Side-chain substitutions at the interface of a minibinder and a bacterial cupin

The surface that the binder covers on its target, a bacterial cupin, is assembled from strands, loops and short helical stretches. It presents proline, alanine, valine and aromatic side chains among arginines and acidic residues. The binder, an 85-residue miniprotein, lays its second and third helices across this surface.

Target sequence: MPDWRRRLGLEAHPEGGFFRRTYTSPHVTHTAGGPRPTATSIHYLLTRDEPRGRLHRNRSDILHFLLDGGPVEYVTVTSDGVLERVTLRAGDRHFLAVPGQVWKASQLVGDATHALVAEVVTPGFDYADHRFAVGEDFAHLPALRAELAPFLP

Starting binder sequence: GDYDKVKGQILLLLAIAEKAGNEEGEAFMRALLKALEEMKPKFLALAEKAKKGEATPEERRDLLQIKAIFAWQFRRFYNKYIKNR

Here is the predicted structure of the unmutated complex.
């Protein structure tokens, strides 16, 4: 496994894994939550010691580009409670767009030792647009809640 | 309030790592402090609404989860840098 943490200066992320902001657009767009950069981006790394990104959603779209390693599985849940799983895998699928307001989590699968992903958030990231999931968000759908348990704190 | 309690805990654990010369633990706590500072406007707004009894159910869950994420990270710090030393 390459030492991506050191090579890219990645730091611990509150949702799990490691990250570093790589770009903040100087261009501004206006949203219901106020002004935002038109885009922001990060490098995001999952490792065997940090194999999961916790379930969260954002008002903005998040674009994911597998750069190294994998496979990494993305779990998404729509506002209607539809769960989908999509695996990014080198040489097969390298891209996933998660639309705004869709819950997203991630995990290493198979024999993966790591996954390095570029993520672009557009409009740009602001915690005012973001929230982490709690189990209560799915209390009315207990089978779904149970399936999501690995991605909740 | 709640924001100051979380920040105080981060600063305490950072000081412990610094005293021990634990560079990785220091970096871990500094990363959490950056994240907390980035969340500050949101965190303070949610905490104020909760204090006044004006938070919606969703806002209460949001505040609860932010606090839970930091509590989870404090347990990870303890396990990685305190318990296993």
């Amino acid at each position: 496994m390459p030492d991506w943490r050191r090579r890219l200066g990645l730091e611990a992320h509150p949702e799990g894994g490691f990250f570093r902001r790589t770009y903040t657009s100087p261009h501004v767009t206006h949203t219901a939550g106020g002004p935002r950069p038109t885009a922001t981006s990060i490098h995001y790394l999952l490792t065997r010691d940090e194999p999961r990104g916790r379930l969260h959603r954002n008002r903005s779209d998040i674009l994911h580009f597998l750069l190294d390693g994998g496979p990494v599985e993305y779990v998404t849940v729509t506002s209607d409670g539809v769960l989908e799983r999509v695996t990014l895998r080198a040489g097969d699928r390298h891209f996933l767009a998660v639309p705004g307001q869709v819950w997203k989590a991630s995990q290493l699968v198979g024999d993966a030792t790591h996954a390095l992903v570029a993520e672009v958030v557009t409009p740009g990231f602001d915690y005012a647009d973001h929230r982490f999931a709690v189990g209560e968000d799915f209390a009315h759908l207990p089978a779904l809640r149970a399936e999501l348990a690995p991605f909740l704190p | 309030g709640d924001y100051d309690k979380v920040k105080g805990q981060i600063l305490l654990l950072l000081a412990i790592a610094e005293k021990a010369g634990n560079e990785e633990g220091e970096a871990f706590m500094r990363a959490l402090l950056k994240a907390l500072e980035e969340m500050k406007p949101k965190f303070l707004a949610l905490a104020e609404k909760a204090k006044k009894g004006e938070a919606t159910p969703e806002e209460r869950r949001d505040l609860l989860q932010i606090k839970a994420i930091f509590a989870w990270q404090f347990r990870r710090f303890y396990n990685k840098y305190i318990k296993n030393r």

Binder helix 2 runs past target R5 and the segment from E11 to P14, and reaches target Y127. Helix 3 covers target R131 to D137 and P153, and also meets target E50, R54, R57 and P14. All structures and outcomes reported here are computed from a structural model, and although plausible, they have not been checked by experiment. Each design is made from the running best, initially the starting binder, and compared with it. Substitutions always refer to the binder.

(1) M39I/E58R comes out far behind in the prediction. Originally, binder M39 rests against target P14 and Y127, while E58 forms salt bridges with target R57 and R131. The variant cannot be placed reliably, so its contacts are unknown. An arginine facing arginines may be repelled, and a branched isoleucine may fit poorly, but the two effects cannot be separated.

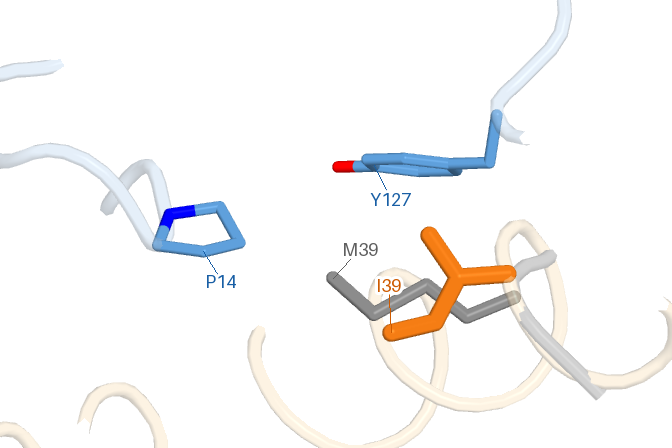
M39I laid onto the earlier design's pose, with the old side chain in gray, the new one in orange and target P14 and Y127 in blue. Only one of the repeated predictions is pictured each time, with dashes for its possible hydrogen bonds; the discussion ignores those that don't recur across predictions.

(2) D62S/Q73I is strongly disfavored by the calculation. In helix 3, D62 lies against target R131, and Q73 hydrogen bonds to the backbone of target H13 and P14. An isoleucine side chain cannot make those bonds, which is one plausible cause, although the variant has no dependable modelled pose and the serine may also contribute.

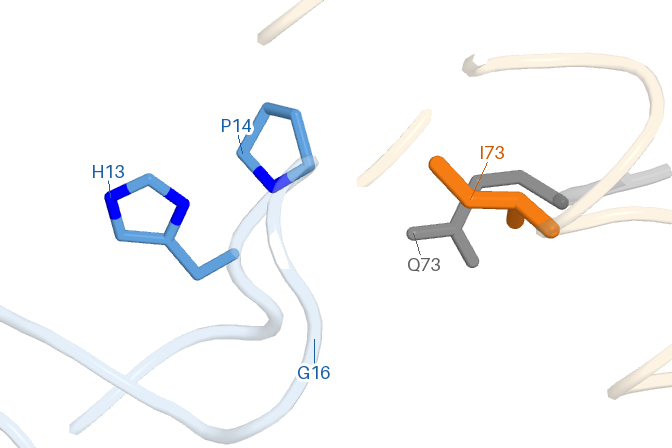
Q73I beside target H13, P14 and G16.

(3) Q65Y gives a much poorer predicted binder. The glutamine, in helix 3, touches target F132, A133, V134 and P153 and hydrogen bonds to the A133 backbone. Tyrosine keeps the other neighbors but loses A133 altogether. Its ring may be too bulky for this part of the interface.

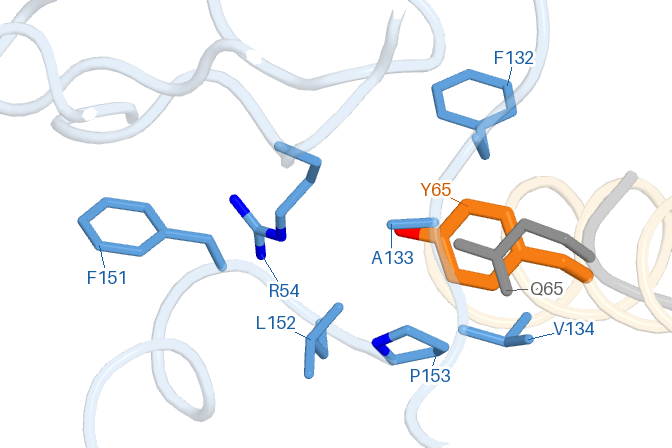
Q65Y among target residues including F132, A133, V134 and P153.

(4) With K42W, predicted binding is greatly reduced. The helix 2 lysine hydrogen bonds to the backbone of target Y127 and H130, whereas tryptophan only leans on Y127 and A128. The salt bridge from binder E58 to target R57 also disappears. Backbone carbonyls suit lysine's ammonium group, and aromatic contact seems a poor replacement.

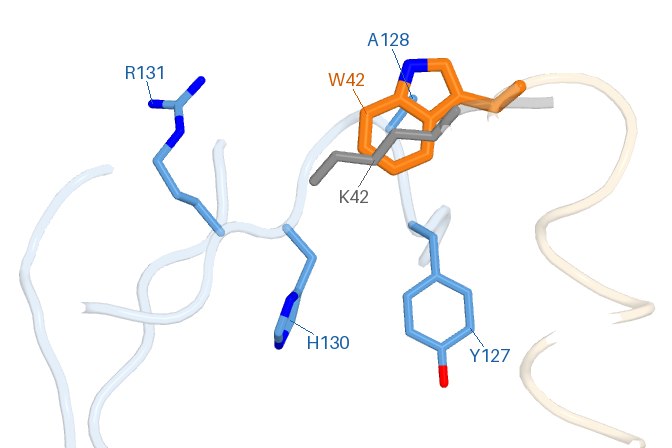
K42W with target Y127, A128, H130 and R131.

(5) E58Y leaves predicted binding essentially unchanged and is not kept. The salt bridges to target R57 and R131 give way to contact between the tyrosine and R131, while binder Q65 rearranges its hydrogen bonds. A negative charge at position 58 therefore appears replaceable, perhaps because aromatic rings also associate well with arginine.

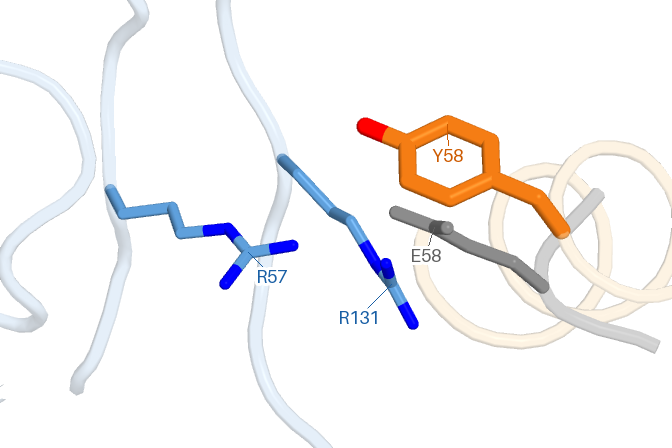
E58Y next to target R57 and R131.

(6) F28V/L32M comes out ahead in the prediction and becomes the running best. In helix 2, valine preserves the contact that F28 makes with target A12. L32 has no persistent target contact, but methionine reaches target A12, H13 and P14. Its longer, flexible chain probably fills space against this segment, although neither substitution is tested alone.

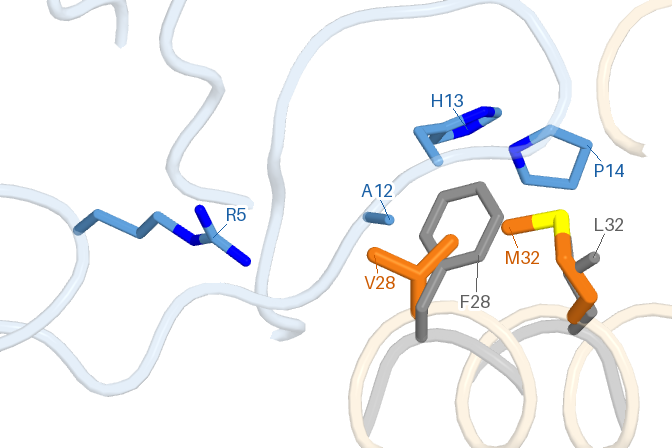
F28V and L32M with target R5, A12, H13 and P14.

(7) Predicted binding is weaker for E24M/A35S. Binder E24 gives up its salt bridge with target R5, and the methionine instead lies against target R5 and F18. Serine retains the contact of A35 with target P14 but brings a hydroxyl to a nonpolar ring. Either the lost charge pair or the added polarity could be responsible.

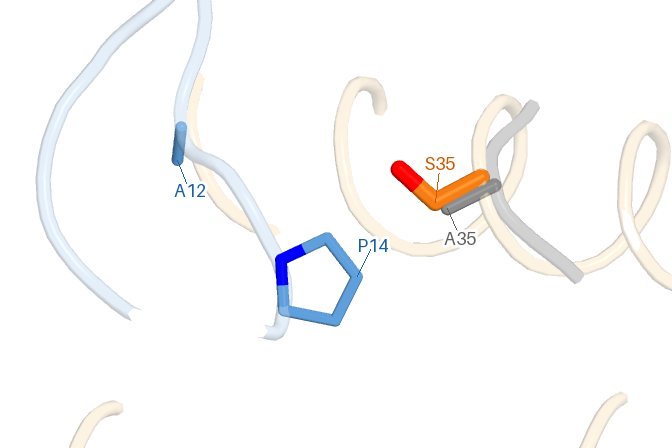
A35S beside target A12 and P14.

(8) E24Q/I66Y falls far behind the running best in the prediction. Glutamine removes the charge that pairs with target R5, and tyrosine enlarges a helix 3 residue that has no regular contact with the target. No trustworthy pose emerges, so a lost salt bridge and disturbed packing within the binder both remain conjectures.

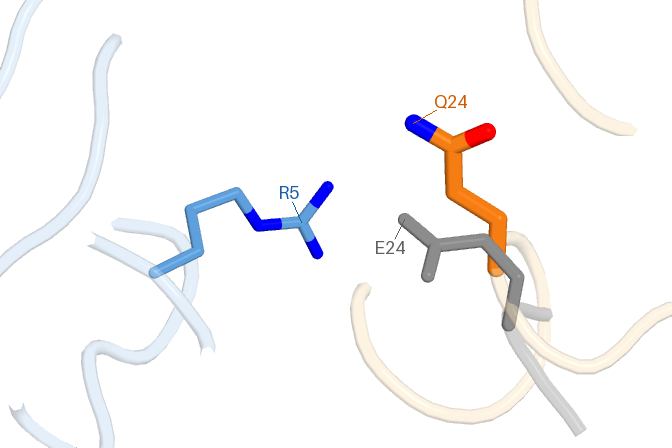
E24Q near target R5.

(9) The calculation heavily disfavors K42E. Unlike lysine, glutamate cannot donate hydrogen bonds to the backbone of target Y127 and H130, and its charge would probably be repelled by the carbonyl oxygens. The variant's placement is uncertain, but together with K42W the result suggests a need for a positively charged donor here.

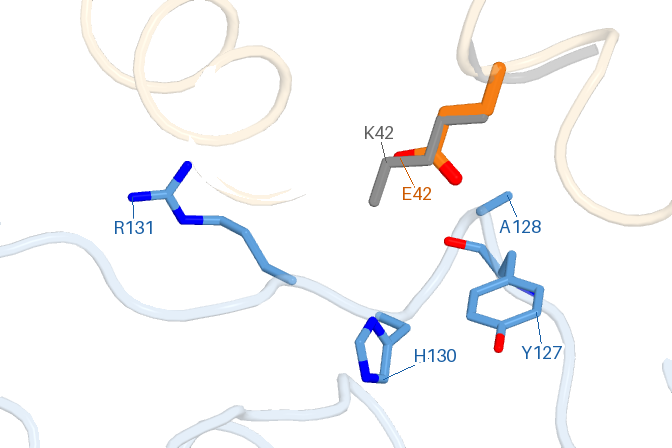
K42E superimposed on the earlier design's pose, with target Y127, A128, H130 and R131.

(10) A31Q makes predicted binding much weaker. The helix 2 alanine touches target A12; glutamine keeps that contact and adds a hydrogen bond to target E11, while the distant salt bridge from binder K80 to target E50 is lost. The larger side chain may shift the whole binder, at a cost that the new bond does not repay.

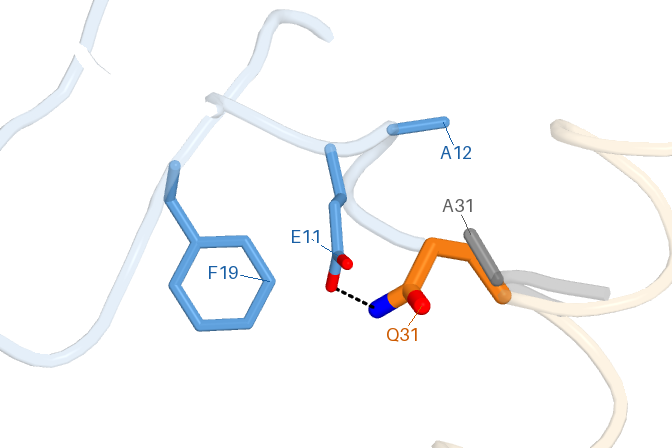
A31Q with target E11, A12 and F19.

(11) I82L is favored by the calculation and is carried forward. Neither isoleucine nor leucine makes lasting contact with the target from this position near the end of helix 3, so the contacts do not explain the gain. Leucine's greater preference for helices is one possible reason.

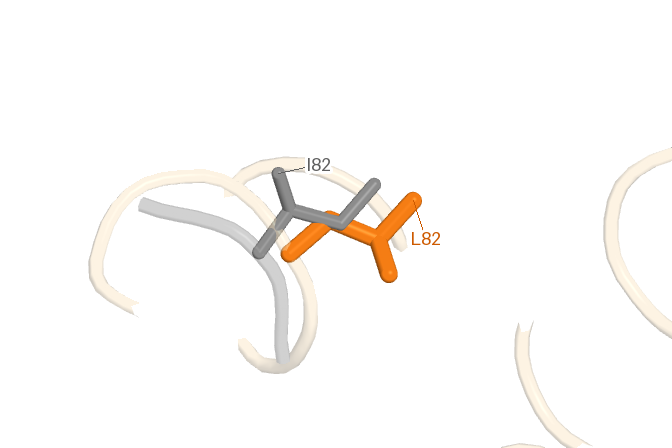
I82L, with no target residue close enough to be drawn.

(12) E24D yields a poorer predicted binder. Aspartate still forms the salt bridge with target R5, but contacts shift along helix 3, where R61 loses target V134 and Q65 changes hydrogen-bond partners. Reaching the arginine with a shorter side chain may pull the binder into a less favorable position.

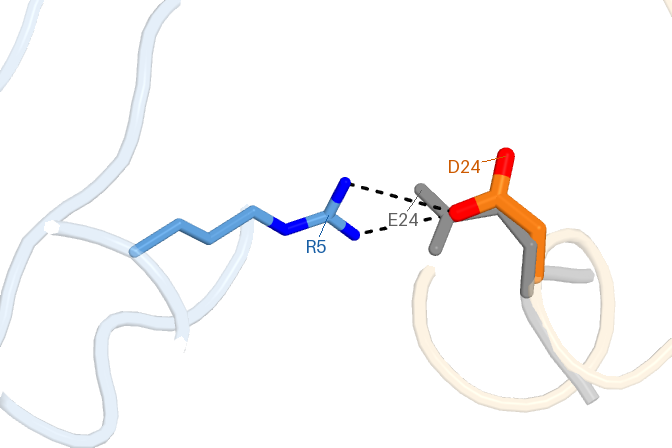
E24D beside target R5.

(13) Q65V/W72D comes out about level in the prediction, and the running best stands. Valine stays against target F132, V134 and P153 but lacks glutamine's bond to the A133 backbone. Aspartate trades tryptophan's contacts with target E15, R54 and P153 for a salt bridge with R54. The substitutions may each be neutral, or they may offset one another.

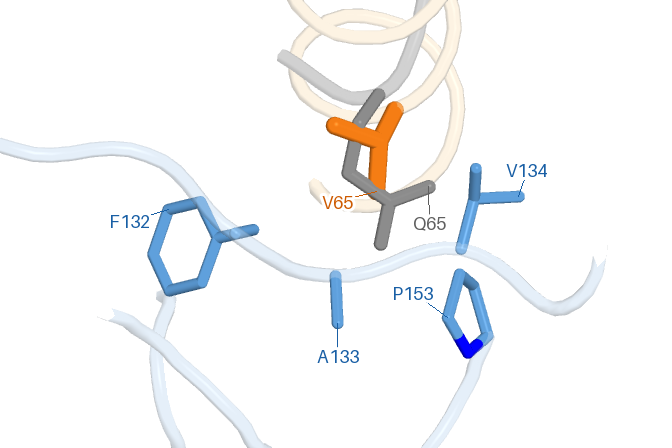
Q65V with target F132, A133, V134 and P153.

(14) M39D sharply reduces predicted binding. In the running best, this methionine sits among target P14, Y127 and F132, and the model finds no convincing arrangement for the variant. A short, charged side chain would probably lose these hydrophobic contacts and be costly to bury.

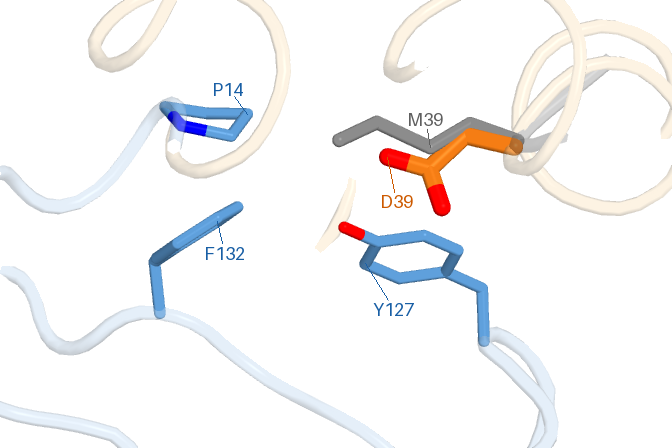
M39D overlaid on the earlier design's pose, with target P14, Y127 and F132.

(15) Predicted binding is improved by Q65G, which joins the running best. Glycine loses the hydrogen bond to target A133 and only grazes F132 and V134. However, binder R61 gains a backbone hydrogen bond to target R131 and contact with D137, and binder L64 now meets target V134. Removing the side chain seems to let helix 3 settle closer, a reading consistent with the large penalty for tyrosine and the apparent tolerance of valine.

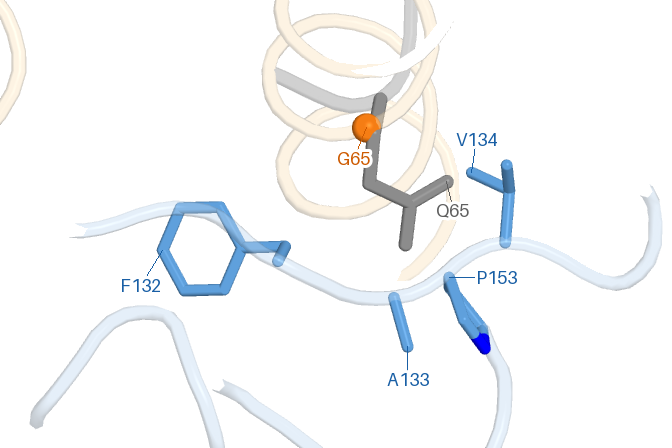
Q65G facing target F132, A133, V134 and P153.

(16) R61Y makes no appreciable difference to predicted binding and is set aside. Tyrosine remains against target V134 and E136 but loses the salt bridge with D137 and the backbone hydrogen bond to R131. It also removes a positive charge from beside target R131, which may compensate.

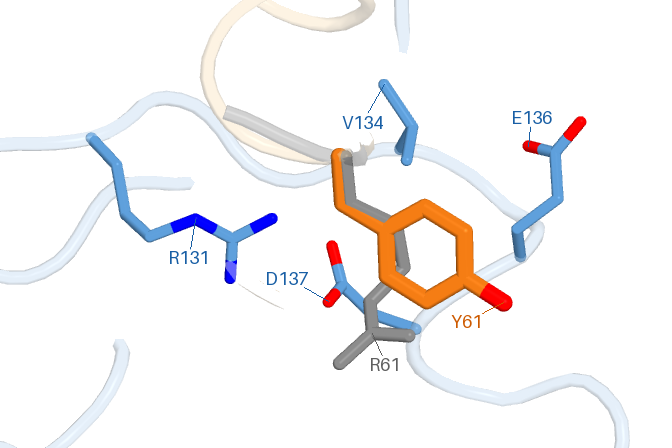
R61Y with target R131, V134, E136 and D137.

(17) W72Y is neither favored nor disfavored by the calculation, so tryptophan stays. Tryptophan spans target E15, G16, R54 and P153, whereas tyrosine covers only R54 and P153 and hydrogen bonds to R54. That bond, with new polar contacts from binder R76 and K80 to target D49, may balance the smaller ring.

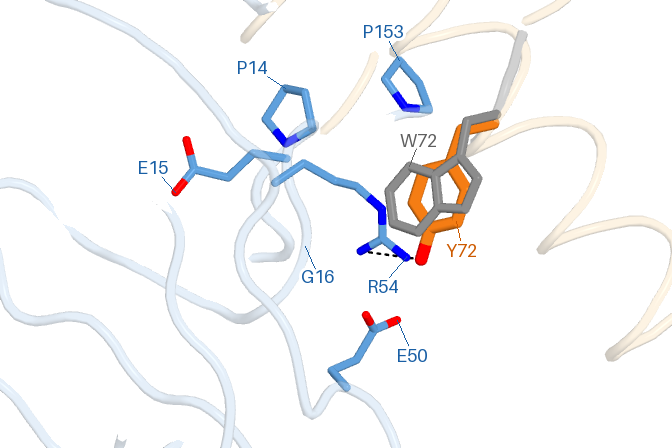
W72Y among target residues including E15, G16, R54 and P153.

(18) For W72R, predicted binding is about the same, and the substitution is not adopted. Of tryptophan's partners, arginine keeps only target R54, which brings like charges together. Binder R76 and K80 meanwhile gain salt bridges with target D49, possibly cancelling the cost.

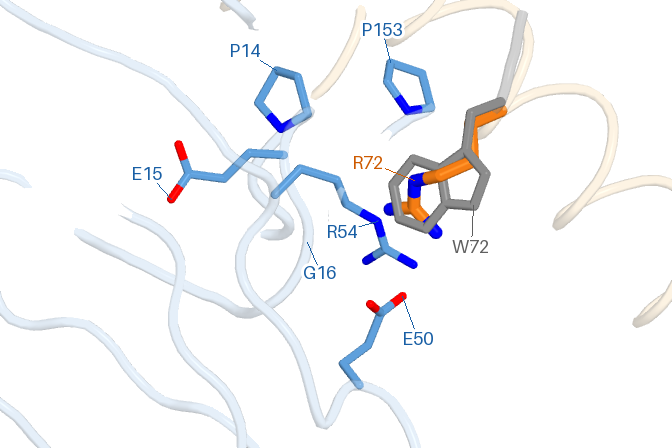
W72R with target residues including E15, E50, R54 and P153.

(19) R61N roughly matches the running best in the prediction and is not retained. Asparagine still touches target V134 and D137, with a hydrogen bond to D137 in place of the salt bridge. As with tyrosine, relief of repulsion from target R131 may make up for the lost contacts.

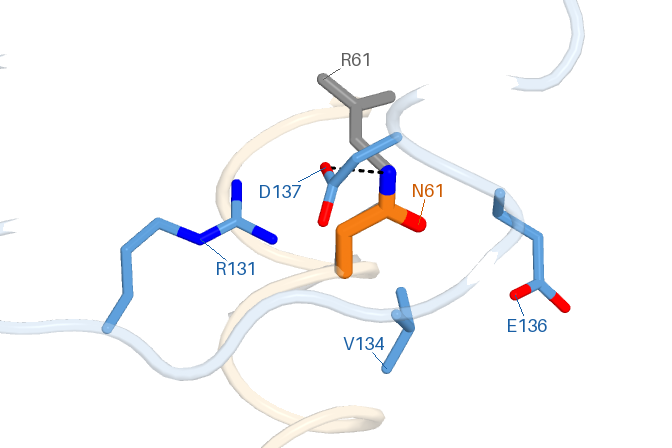
R61N beside target R131, V134, E136 and D137.

The best design overall is design 15, which carries F28V/L32M/Q65G/I82L. It is a far better predicted binder than the starting sequence, and its interface is modelled with confidence.

Final binder sequence: GDYDKVKGQILLLLAIAEKAGNEEGEAVMRAMLKALEEMKPKFLALAEKAKKGEATPEERRDLLGIKAIFAWQFRRFYNKYLKNR

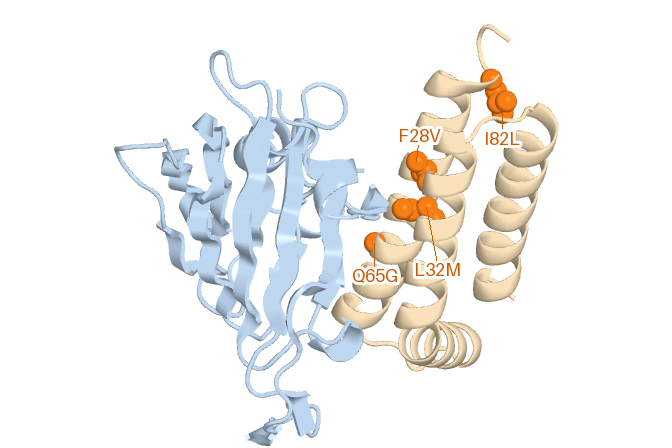
The whole final complex, with the target in pale blue, the binder in pale orange and the side chains that differ from the start as orange spheres.

Along binder helix 2, the predictions favor a nonpolar face against target A12, P14, Y127 and F132. It comprises methionine at 39, a small alanine at 31, and the pair V28 and M32, whose benefit is seen only jointly. Charged residues flank this face: glutamate at 24, preferred to the shorter aspartate, pairs with target R5, and lysine at 42 bonds to the backbone of target Y127 and H130. The calculation argues against a larger polar residue at 31, an acid at 39, and either an acid or a bulky aromatic at 42.

Along binder helix 3, the predictions favor glycine at 65, opposite target F132 and V134, where a large ring is best avoided, and leucine at 82, away from the interface. Binder Q73, which bonds to the backbone of target H13 and P14, seems worth preserving, though the evidence comes from a double substitution. Binder positions 58, 61 and 72 accept quite different side chains with little predicted effect. Overall, the modelled target rewards close fit around P14 and F132 and well-placed charges on helix 2 more than it rewards additional hydrogen bonds or bulk.